The target was the nucleoid-associated protein Q31a_53790, from Planctomycetota.

Target sequence: MFKNLNGLAQLMRNAGSMGERVKEMREELAAELATGSAGGDMVIVEINGVGQVMSLRISPELFDKNDQEMLEELIPAAMNEALTKVRKLSVEKMRQITGGIDLPGLDDALSSL

Starting nanobody (VHH) sequence, numbered sequentially along the chain: EVQLVESGGGLVQPGGSLTLSCAASGFTVSSYSMAWYRQAPGKKRELVAGIFRSGRPFYMDSVKGRFTISRDNAKNSVYLQMNSLRAEDTAVYYCATFSGGPPGLGPGGYDNALWGQGTLVTVSS

A model of the two together, with the target as the first chain:
Amino acid sequence: MFKNLNGLAQLMRNAGSMGERVKEMREELAAELATGSAGGDMVIVEINGVGQVMSLRISPELFDKNDQEMLEELIPAAMNEALTKVRKLSVEKMRQITGGIDLPGLDDALSSL
Amino acid sequence: EVQLVESGGGLVQPGGSLTLSCAASGFTVSSYSMAWYRQAPGKKRELVAGIFRSGRPFYMDSVKGRFTISRDNAKNSVYLQMNSLRAEDTAVYYCATFSGGPPGLGPGGYDNALWGQGTLVTVSS
């Protein structure tokens, strides 16, 4: 417990400031786009930095093949590529929140999210 | 170590044949759908052919009837037999997992396709 009101006030200010930085970083991430593709350009997916899928495009060539299994393989592949890029964006923003402090194991833990 | 290694590329005349090999190590190849892609100079990488986990092959229109994909589970390998080769088949050919790869040892590798280094096929007089 804090021994004086100044220590409590400082703790509350630090918590509030971190919350505001997190909100700002989420807004910045939401404005960033990551693109994934599979089968060359047969499937193209755009996902923003907070993980919302913004678009999916299927090429006319893939659509005309009428091959359900191919679609079911290529769409996840394109999405996973985009999600990997989103994960990298999130790791960099979280480093900004922590002030760039090099904490042992943090980079690995954040990269595995 | 988890990897794919392509081999069998080379120089061949139009109308000729080549067999590409893709050797997998560190994982069982039949647990994944596998594909061949190619990239010609100045062009985007494109899907050529693949084989689903079930063993069902598929081919893009540009190579259908000329190329045959196969899988040998005992050798943990995938092959691409290329016949009636044309100048437009000139490219670096890549073997890859089709929709996701085996778990990696490091961060960020778990759900992404695993790619080989590529093998060059040149079709020229």
């Amino acid at each position: 417990m804090f021994k004086n009101l100044n220590g409590l006030a400082q703790l509350m200010r630090n918590a509030g400031s971190m919350g505001e930085r997190v909100k700002e970083m989420r807004e910045e991430l939401a404005a960033e786009l990551a693109t994934g593709s599979a089968g060359g350009d047969m499937v193209i997916v755009e996902i923003n930095g907070v993980g919302q899928v913004m678009s999916l495009r299927i090429s006319p060539e893939l659509f005309d093949k009428n091959d359900q299994e191919m679609l079911e393989e290529l769409i996840p592949a394109a999405m996973n590529e985009a999600l990997t890029k989103v994960r990298k964006l999130s790791v960099e923003k979280m480093r900004q929140i922590t002030g760039g402090i090099d904490l042992p194991g943090l980079d690995d833990a954040l990269s595995s999210l | 170590e988890v990897q794919l290694v392509e081999s069998g590329g080379g120089l061949v005349q139009p109308g000729g044949s080549l067999t590409l090999s893709c050797a997998a190590s560190g994982f069982t190849v039949s647990s994944y759908s596998m594909a061949w892609y190619r990239q010609a100079p100045g062009k985007k990488r494109e899907l050529v052919a693949g084989i689903f986990r079930s063993g069902r092959p598929f081919y893009m229109d540009s190579v259908k009837g000329r190329f045959t994909i196969s899988r040998d589970n005992a050798k943990n390998s995938v092959y691409l037999q290329m016949n009636s080769l044309r100048a437009e088949d000139t490219a670096v050919y890549y073997c890859a997992t089709f929709s996701g790869g085996p778990p990696g040892l490091g961060p960020g590798g778990y759900d992404n396709a695993l790619w080989g280094q590529g093998t060059l096929v040149t079709v020229s007089s």

Every structure and outcome here reflects a computed view of the interface rather than a laboratory measurement.

## Design 1: positions 52 and 98

Versus the starting nanobody, which served as the baseline, a design with tyrosine in place of Phe52 and arginine in place of Phe98 was predicted to bind far worse. Phe52, in CDR2, had rested against the target's Glu69, Met70 and Glu73, and Phe98, in CDR3, against its Met70, Glu73 and Leu74. The variant could not be placed reliably, and this design alone could not tell the changes apart. Neither was kept.

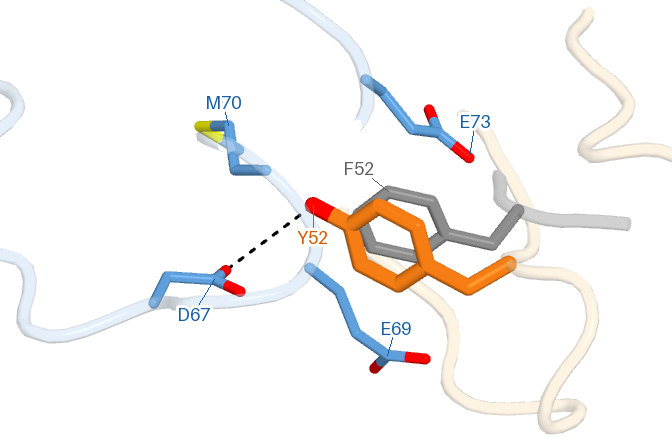
Tyrosine in place of Phe52 with target Asp67, Glu69, Met70 and Glu73, showing the old side chain in gray, the new in orange and target residues in blue. Dashes in these pictures mark polar contacts in a single prediction; the discussion ignores those that don't recur across predictions.

## Design 2: position 33

Against the target, the form with lysine in place of Ser33 performed on a par with the baseline in the predictions. This CDR1 serine had hydrogen-bonded to target Glu73, whereas lysine lay against that glutamate and formed a salt bridge. Contacts also appeared elsewhere, with target Glu61, Ala77 and Asn80. One polar interaction may simply have replaced another of similar worth, and serine stayed.

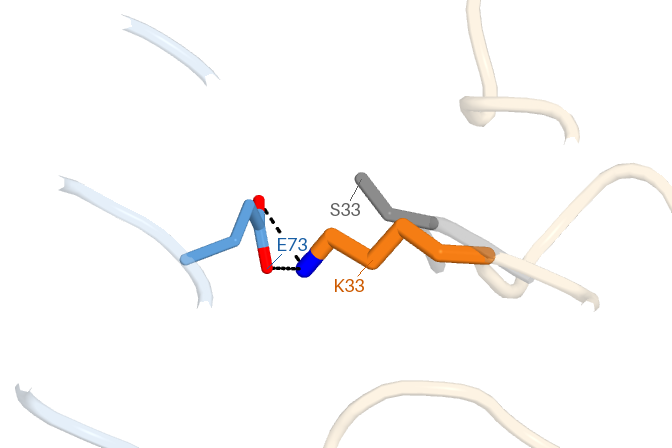
Lysine in place of Ser33, with target Glu73.

## Design 3: positions 104 and 112

Alanine in place of Gly104, together with glutamate in place of Asn112, seemed to leave predicted affinity where it was. Both sat in CDR3, where position 104 had no consistent target contact before or after. Position 112 traded a hydrogen bond to target Thr84 for a salt bridge with target Lys88. Pairing charges means stripping water from them, which may have offset the attraction. The baseline stood.

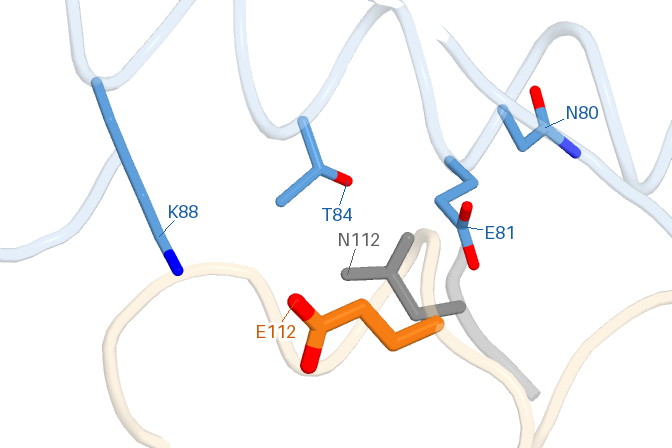
Glutamate in place of Asn112, with target Asn80, Glu81, Thr84 and Lys88.

## Design 4: position 99

With methionine in place of Ser99, affinity was estimated to be lower than the baseline's. The small CDR3 serine had sat against target Glu73 and hydrogen-bonded to it. Methionine is longer and lacks a hydroxyl, so it plausibly suited that acidic neighbor less well, although its own contacts were too uncertain to read. The change was dropped.

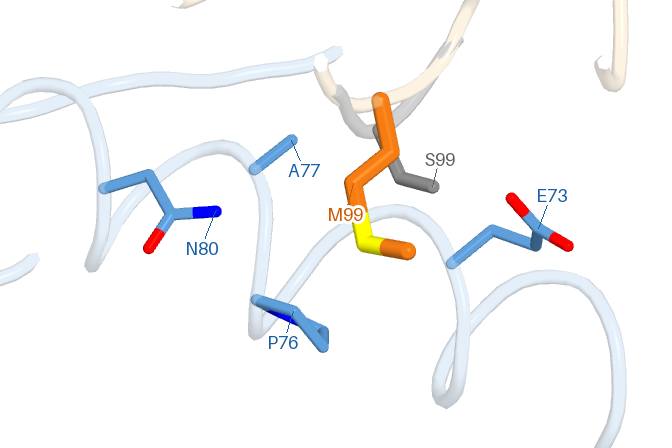
Methionine in place of Ser99, with target Glu73, Pro76, Ala77 and Asn80.

## Design 5: position 52

Versus the baseline, a design with only tyrosine in place of Phe52 was predicted to bind better. The ring kept its contacts with target Glu69, Met70 and Glu73, and the residue gained hydrogen bonds to target Asp67 and the Met70 backbone. Tyrosine is phenylalanine plus a hydroxyl, so it probably added polar bonding without sacrificing packing. This became the baseline, and suspicion for the result of design 1 fell on its arginine.

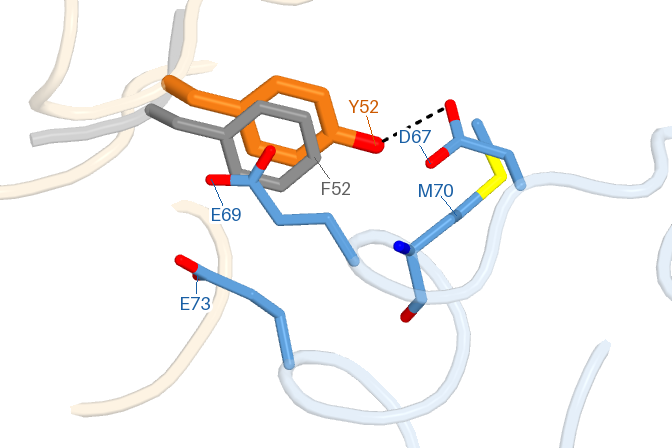
Tyrosine in place of Phe52, with target Asp67, Glu69, Met70 and Glu73.

## Design 6: position 109

The form with tyrosine in place of Gly109 was modelled as performing on a par with the baseline. The CDR3 glycine had only grazed target Arg87, while tyrosine settled against it. Aromatic rings often pair well with arginine, but the fuller contact brought no evident benefit here, and glycine was retained.

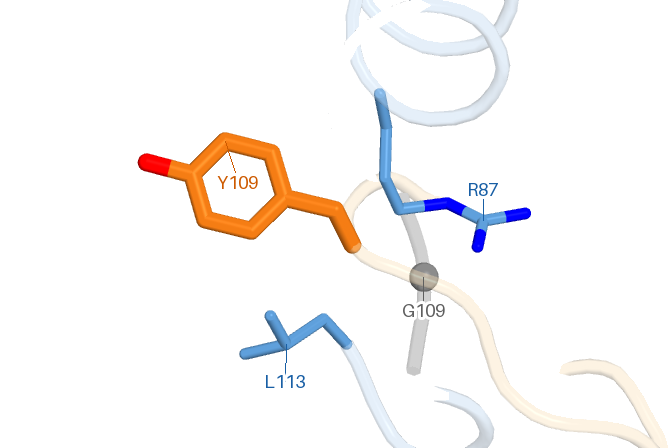
Tyrosine in place of Gly109, with target Arg87 and Leu113.

## Design 7: position 52

Lysine in place of Tyr52 appeared to leave computed affinity far lower. Tyrosine had supplied both packing and hydrogen bonds around target Asp67, Glu69, Met70 and Glu73, and no dependable binding arrangement emerged with lysine. A positive charge might look suited to such an acidic patch, but a flexible chain apparently could not stand in for the ring and its hydroxyl. Tyrosine stayed.

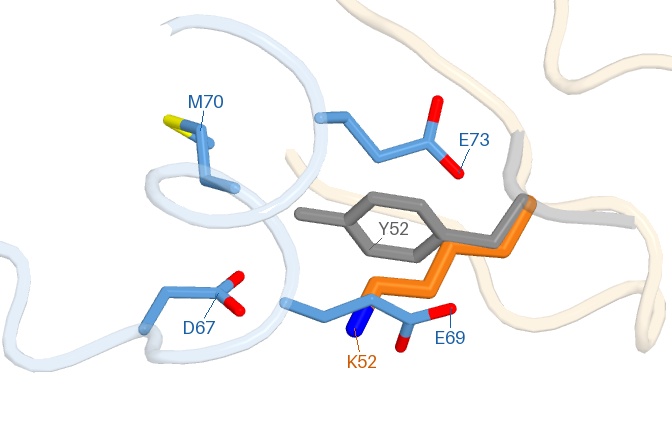
Lysine in place of Tyr52, with the variant laid onto the earlier design's pose beside target Asp67, Glu69, Met70 and Glu73.

## Design 8: position 108

The affinity of the variant with leucine in place of Gly108 was estimated to be close to the baseline's. This CDR3 glycine had brushed the target's Arg87 and Ser111, and leucine made firmer contact with the arginine. As in design 6, extra bulk against that residue seemed to count for little, and the change was not carried forward.

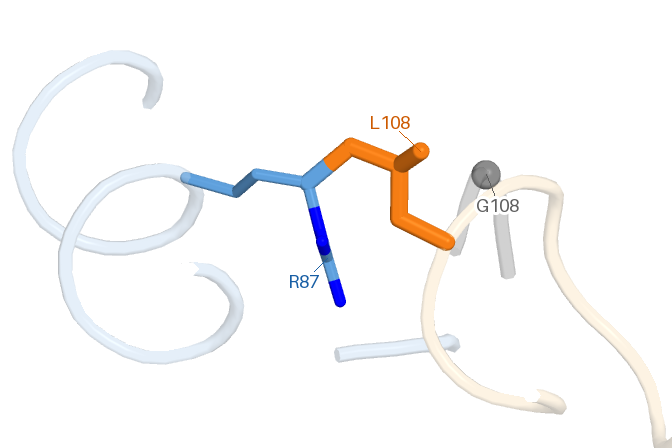
Leucine in place of Gly108, with the old binder laid onto the new pose beside target Arg87.

## Design 9: position 99

Compared with the baseline, the design with valine in place of Ser99 was predicted to bind worse. Valine touched target Glu73 and Ala77 but could not make serine's hydrogen bond to the glutamate. Elsewhere, binder Met60 lost contact with target Glu61, and binder Phe98 with target Met70. Together with the methionine result, this suggested a preference for a small hydrogen-bond donor, and serine remained.

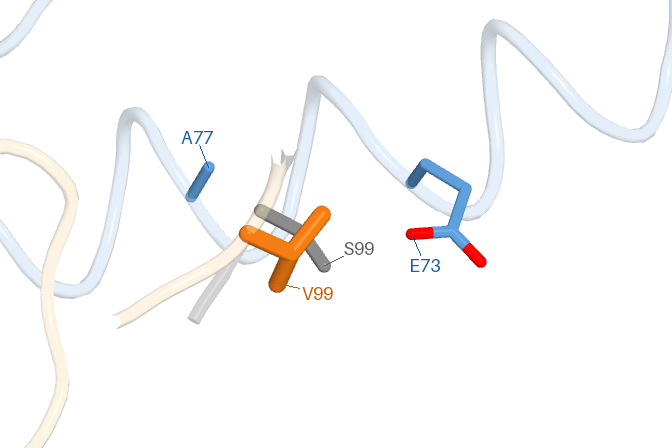
Valine in place of Ser99, with target Glu73 and Ala77.

## Design 10: positions 52 and 53

Against the target, the form with phenylalanine in place of Tyr52 and leucine in place of Arg53 was expected to perform worse than the baseline. Phenylalanine preserved the ring contacts but gave up the hydrogen bonds to target Asp67 and the Met70 backbone. Its CDR2 neighbor at 53 had no lasting target contact in either form. Given design 5, the missing hydroxyl was the likelier cause, though leucine may have contributed. Both changes were discarded.

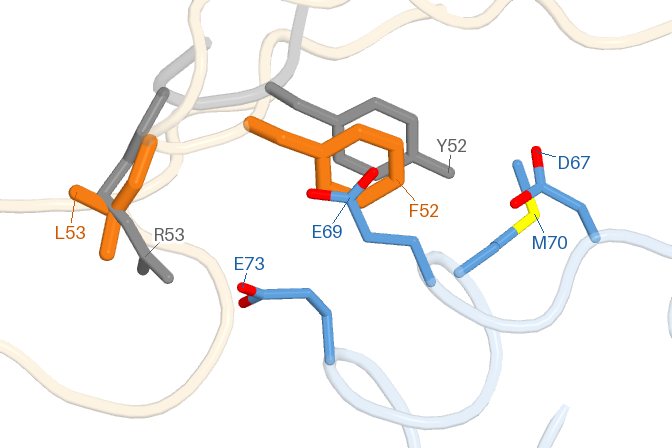
Phenylalanine in place of Tyr52 and leucine in place of Arg53, with target Asp67, Glu69, Met70 and Glu73.

## Design 11: position 58

Tyrosine in place of Phe58 seemed to leave predicted affinity far lower. This CDR2 phenylalanine had leaned on target Met70, and the variant had no trustworthy placement from which to read new contacts. The hydroxyl may have crowded the site or been buried without a partner. The same substitution that helped at position 52 was thus unwelcome here, and phenylalanine was kept.

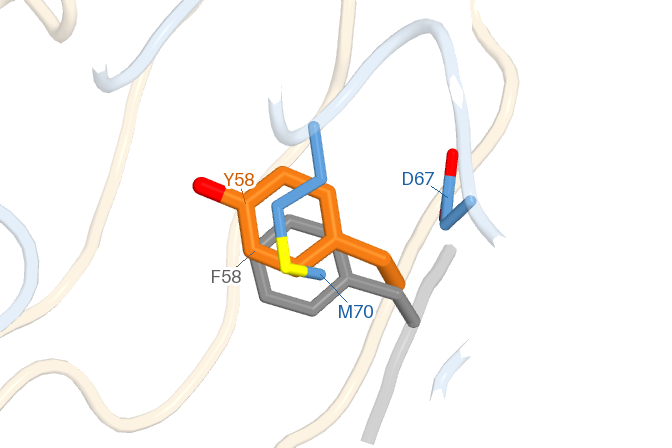
Tyrosine in place of Phe58, with target Asp67 and Met70.

## Design 12: position 108

With valine in place of Gly108, estimated affinity was close to that of the baseline. Glycine's faint contacts with target Arg87 and Ser111 gave way to equally faint ones with target Ser111 and Leu113. With neither leucine nor valine making a difference, the position looked peripheral, and it remained glycine.

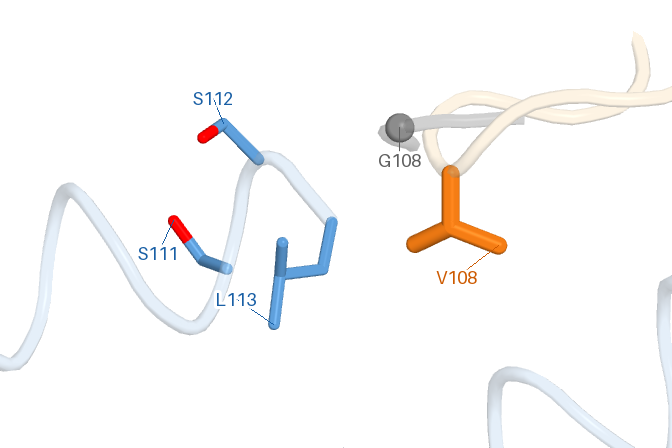
Valine in place of Gly108, with target Ser111, Ser112 and Leu113.

## Design 13: positions 52 and 54

Versus the baseline, a design with isoleucine in place of Tyr52 and glycine in place of Ser54 was computed to bind worse. Isoleucine still met target Glu69 and Glu73 but lost target Met70 and tyrosine's hydrogen bonds, while glycine gave up a glancing contact with Glu69. In the framework, binder Met60 shifted from target Glu61 to Met70, and binder Asp61 came near the like-charged Glu61. Losing tyrosine was a plausible cause, but the changes were not separated, and neither was kept.

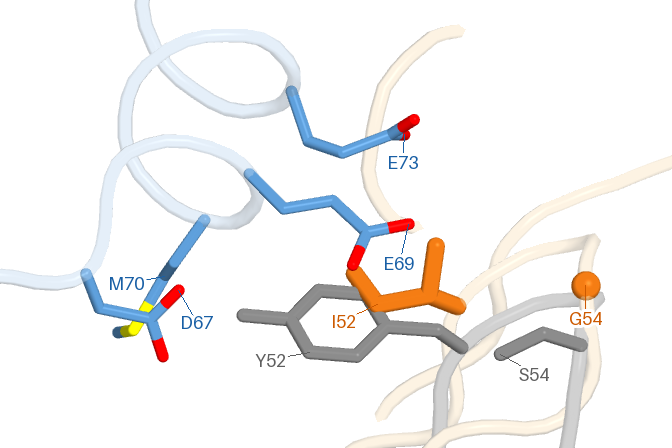
Isoleucine in place of Tyr52 and glycine in place of Ser54, with target Asp67, Glu69, Met70 and Glu73.

## Design 14: position 107

The form with serine in place of Pro107 was predicted to perform about as well as the baseline. The CDR3 proline had only just reached target Arg87, and serine made no regular target contact. Neither that light touch nor proline's rigidity appeared important in this setting, and the baseline was unchanged.

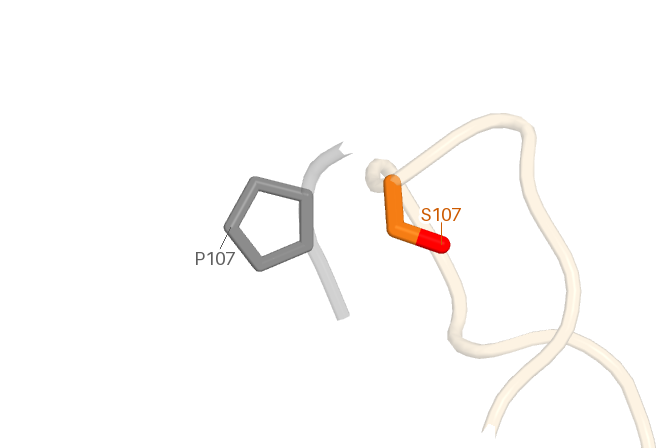
Serine in place of Pro107, with the old binder laid onto the new pose and no target residue close enough to draw.

## Design 15: position 110

Aspartate in place of Tyr110 appeared to leave modelled affinity higher. The CDR3 tyrosine had lain against target Leu83, whereas aspartate sat against target Ser37 and Ala38. It formed a backbone-to-backbone hydrogen bond with Ser37, bonds to the backbone of target Gly39 and Gly40, and a backbone hydrogen bond with target Glu81. Elsewhere, binder Pro107 met target Asn80, and binder Asp61 gained a backbone hydrogen bond with target Glu61, though their like charges came close.

Glycine-rich loops often expose backbone NH groups that can cradle a short carboxylate, which may explain the gain. This design became the baseline.

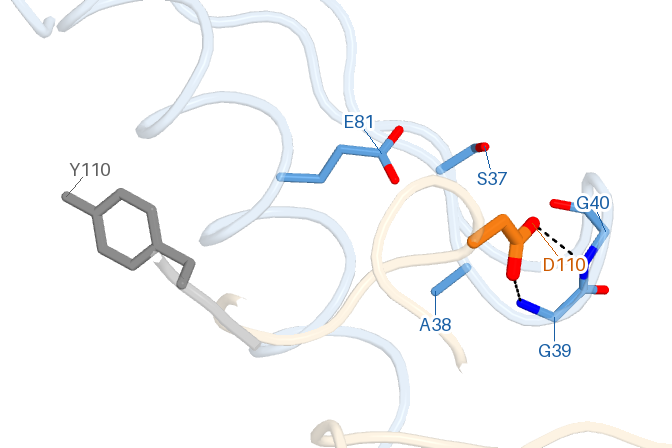
Aspartate in place of Tyr110, with the old binder laid onto the new pose beside target Ser37, Ala38, Gly39, Gly40 and Glu81.

## Design 16: position 52

The affinity of the variant with glutamate in place of Tyr52 was estimated to be far below the baseline's. Tyrosine had nestled among target Asp67, Glu69, Met70 and Glu73, and the variant's position on the target was left uncertain. Glutamate removed the ring and brought negative charge to an acidic patch, so repulsion probably compounded the lost packing. The change was rejected.

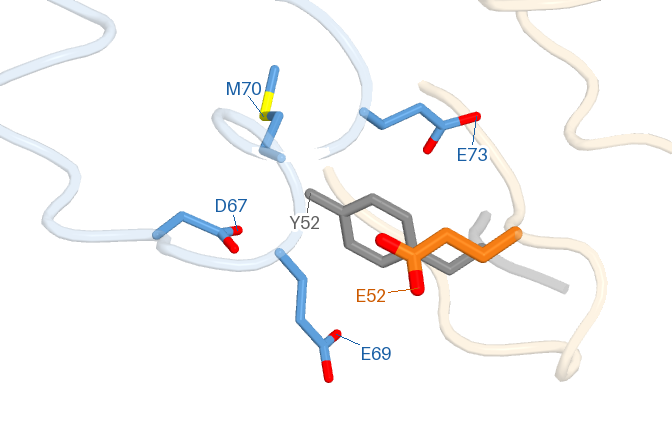
Glutamate in place of Tyr52, with target Asp67, Glu69, Met70 and Glu73.

## Design 17: position 98

Relative to the baseline, the design with arginine in place of Phe98 was predicted to bind far worse. Phenylalanine had covered target Met70, Glu73 and Leu74. Arginine kept only Leu74 and formed no salt bridge with Glu73, suggesting that its charge was poorly accommodated in a largely nonpolar spot. This supported the suspicion about design 1, and the change was dropped.

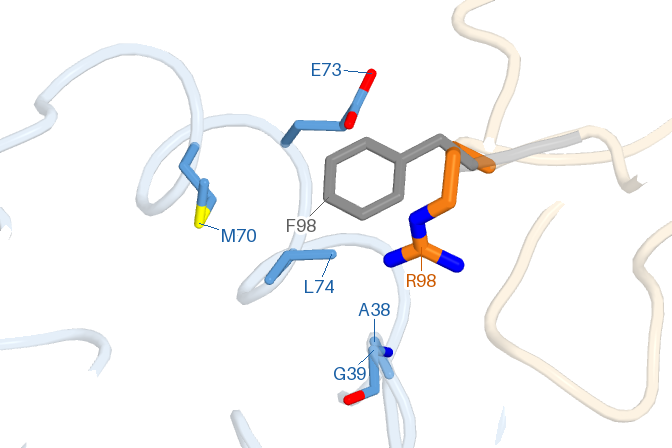
Arginine in place of Phe98, with target Ala38, Gly39, Met70, Glu73 and Leu74.

## Design 18: positions 54 and 98

Against the target, the form with aspartate in place of Ser54 and leucine in place of Phe98 performed better than the baseline in the predictions. Leucine retained target Glu73 and Leu74 but not Met70, and aspartate put a like charge near target Glu69, which serine had merely skimmed. These local contacts did not explain the gain.

Elsewhere, binder Leu47 reached target Met42, binder Asp110 settled against target Gly40, and binder Asn112 gained a backbone hydrogen bond with target Glu81. The nanobody may have seated itself more snugly, but neither change could be credited alone. Both entered the baseline.

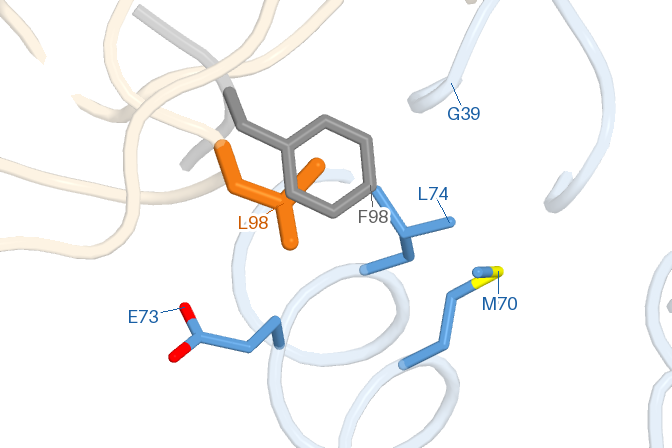
Leucine in place of Phe98, with target Gly39, Met70, Glu73 and Leu74.

## Design 19: position 52

Methionine in place of Tyr52 seemed to leave predicted affinity far lower. Methionine touched target Glu69 and Glu73 but lost the packing and hydrogen bonds at Asp67 and Met70. Binder Leu47 and Met60 parted from target Met42 and Glu61, respectively, and binder Asp110 lost its backbone pairing with target Ser37, although binder Asn112 regained its bond to target Thr84. Such scattered losses suggested that tyrosine helped position the whole interface, and it was retained.

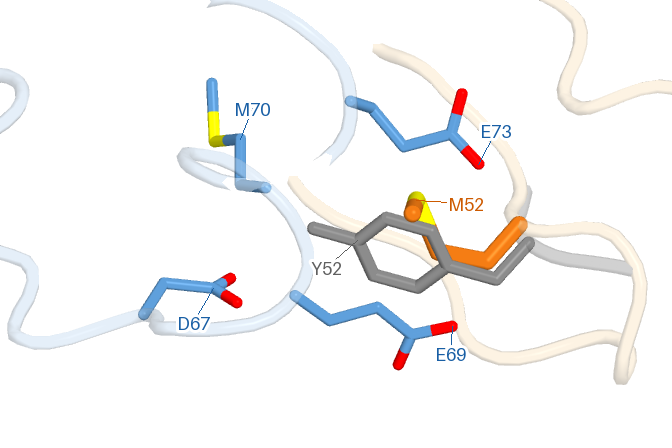
Methionine in place of Tyr52, with target Asp67, Glu69, Met70 and Glu73.

## What the predictions favored

Design 18 was the best overall, differing from the start by Tyr52, Asp54, Leu98 and Asp110. It was predicted to bind far better than the starting nanobody, and its interface was modelled with moderate confidence.

Final nanobody sequence: EVQLVESGGGLVQPGGSLTLSCAASGFTVSSYSMAWYRQAPGKKRELVAGIYRDGRPFYMDSVKGRFTISRDNAKNSVYLQMNSLRAEDTAVYYCATLSGGPPGLGPGGDDNALWGQGTLVTVSS

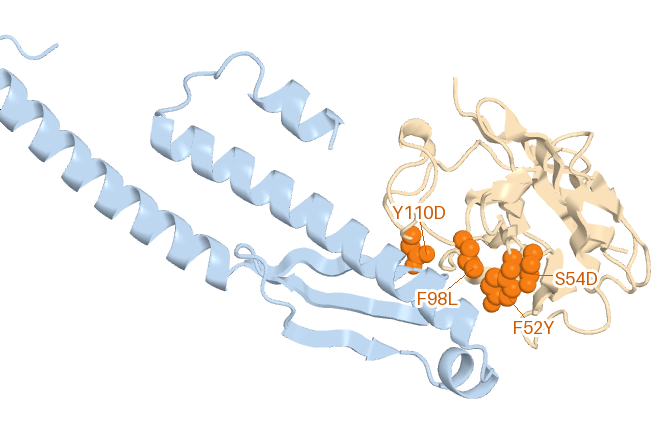
The whole final complex, with the target in pale blue, the binder in pale orange and the side chains that differ from the start as orange spheres.

Along the target's stretch from Asp67 to Leu74, the predictions favored tyrosine at binder position 52, offering both a ring and a hydroxyl. Around it they favored phenylalanine at 58, a nonpolar side chain at 98 and a small hydrogen-bonding serine at 99. Leucine at 98 was favored together with aspartate at 54, and neither was tried alone. Binder Ser33 and Arg56 supplied further partners for the target's acidic side chains.

At the target's strand and loop from Ser37 to Asp41, the predictions favored a short aspartate at binder position 110, able to hydrogen-bond to the backbone. The framework's Tyr37, Lys44 and Leu47 also met this region but were never varied.

Extra bulk at binder positions 108 and 109 brought no predicted benefit, nor did new salt bridges from 33 and 112. The changes to avoid, by these predictions, were charged or aliphatic residues at 52, a hydroxyl on the ring at 58, arginine at 98 and larger nonpolar side chains at 99.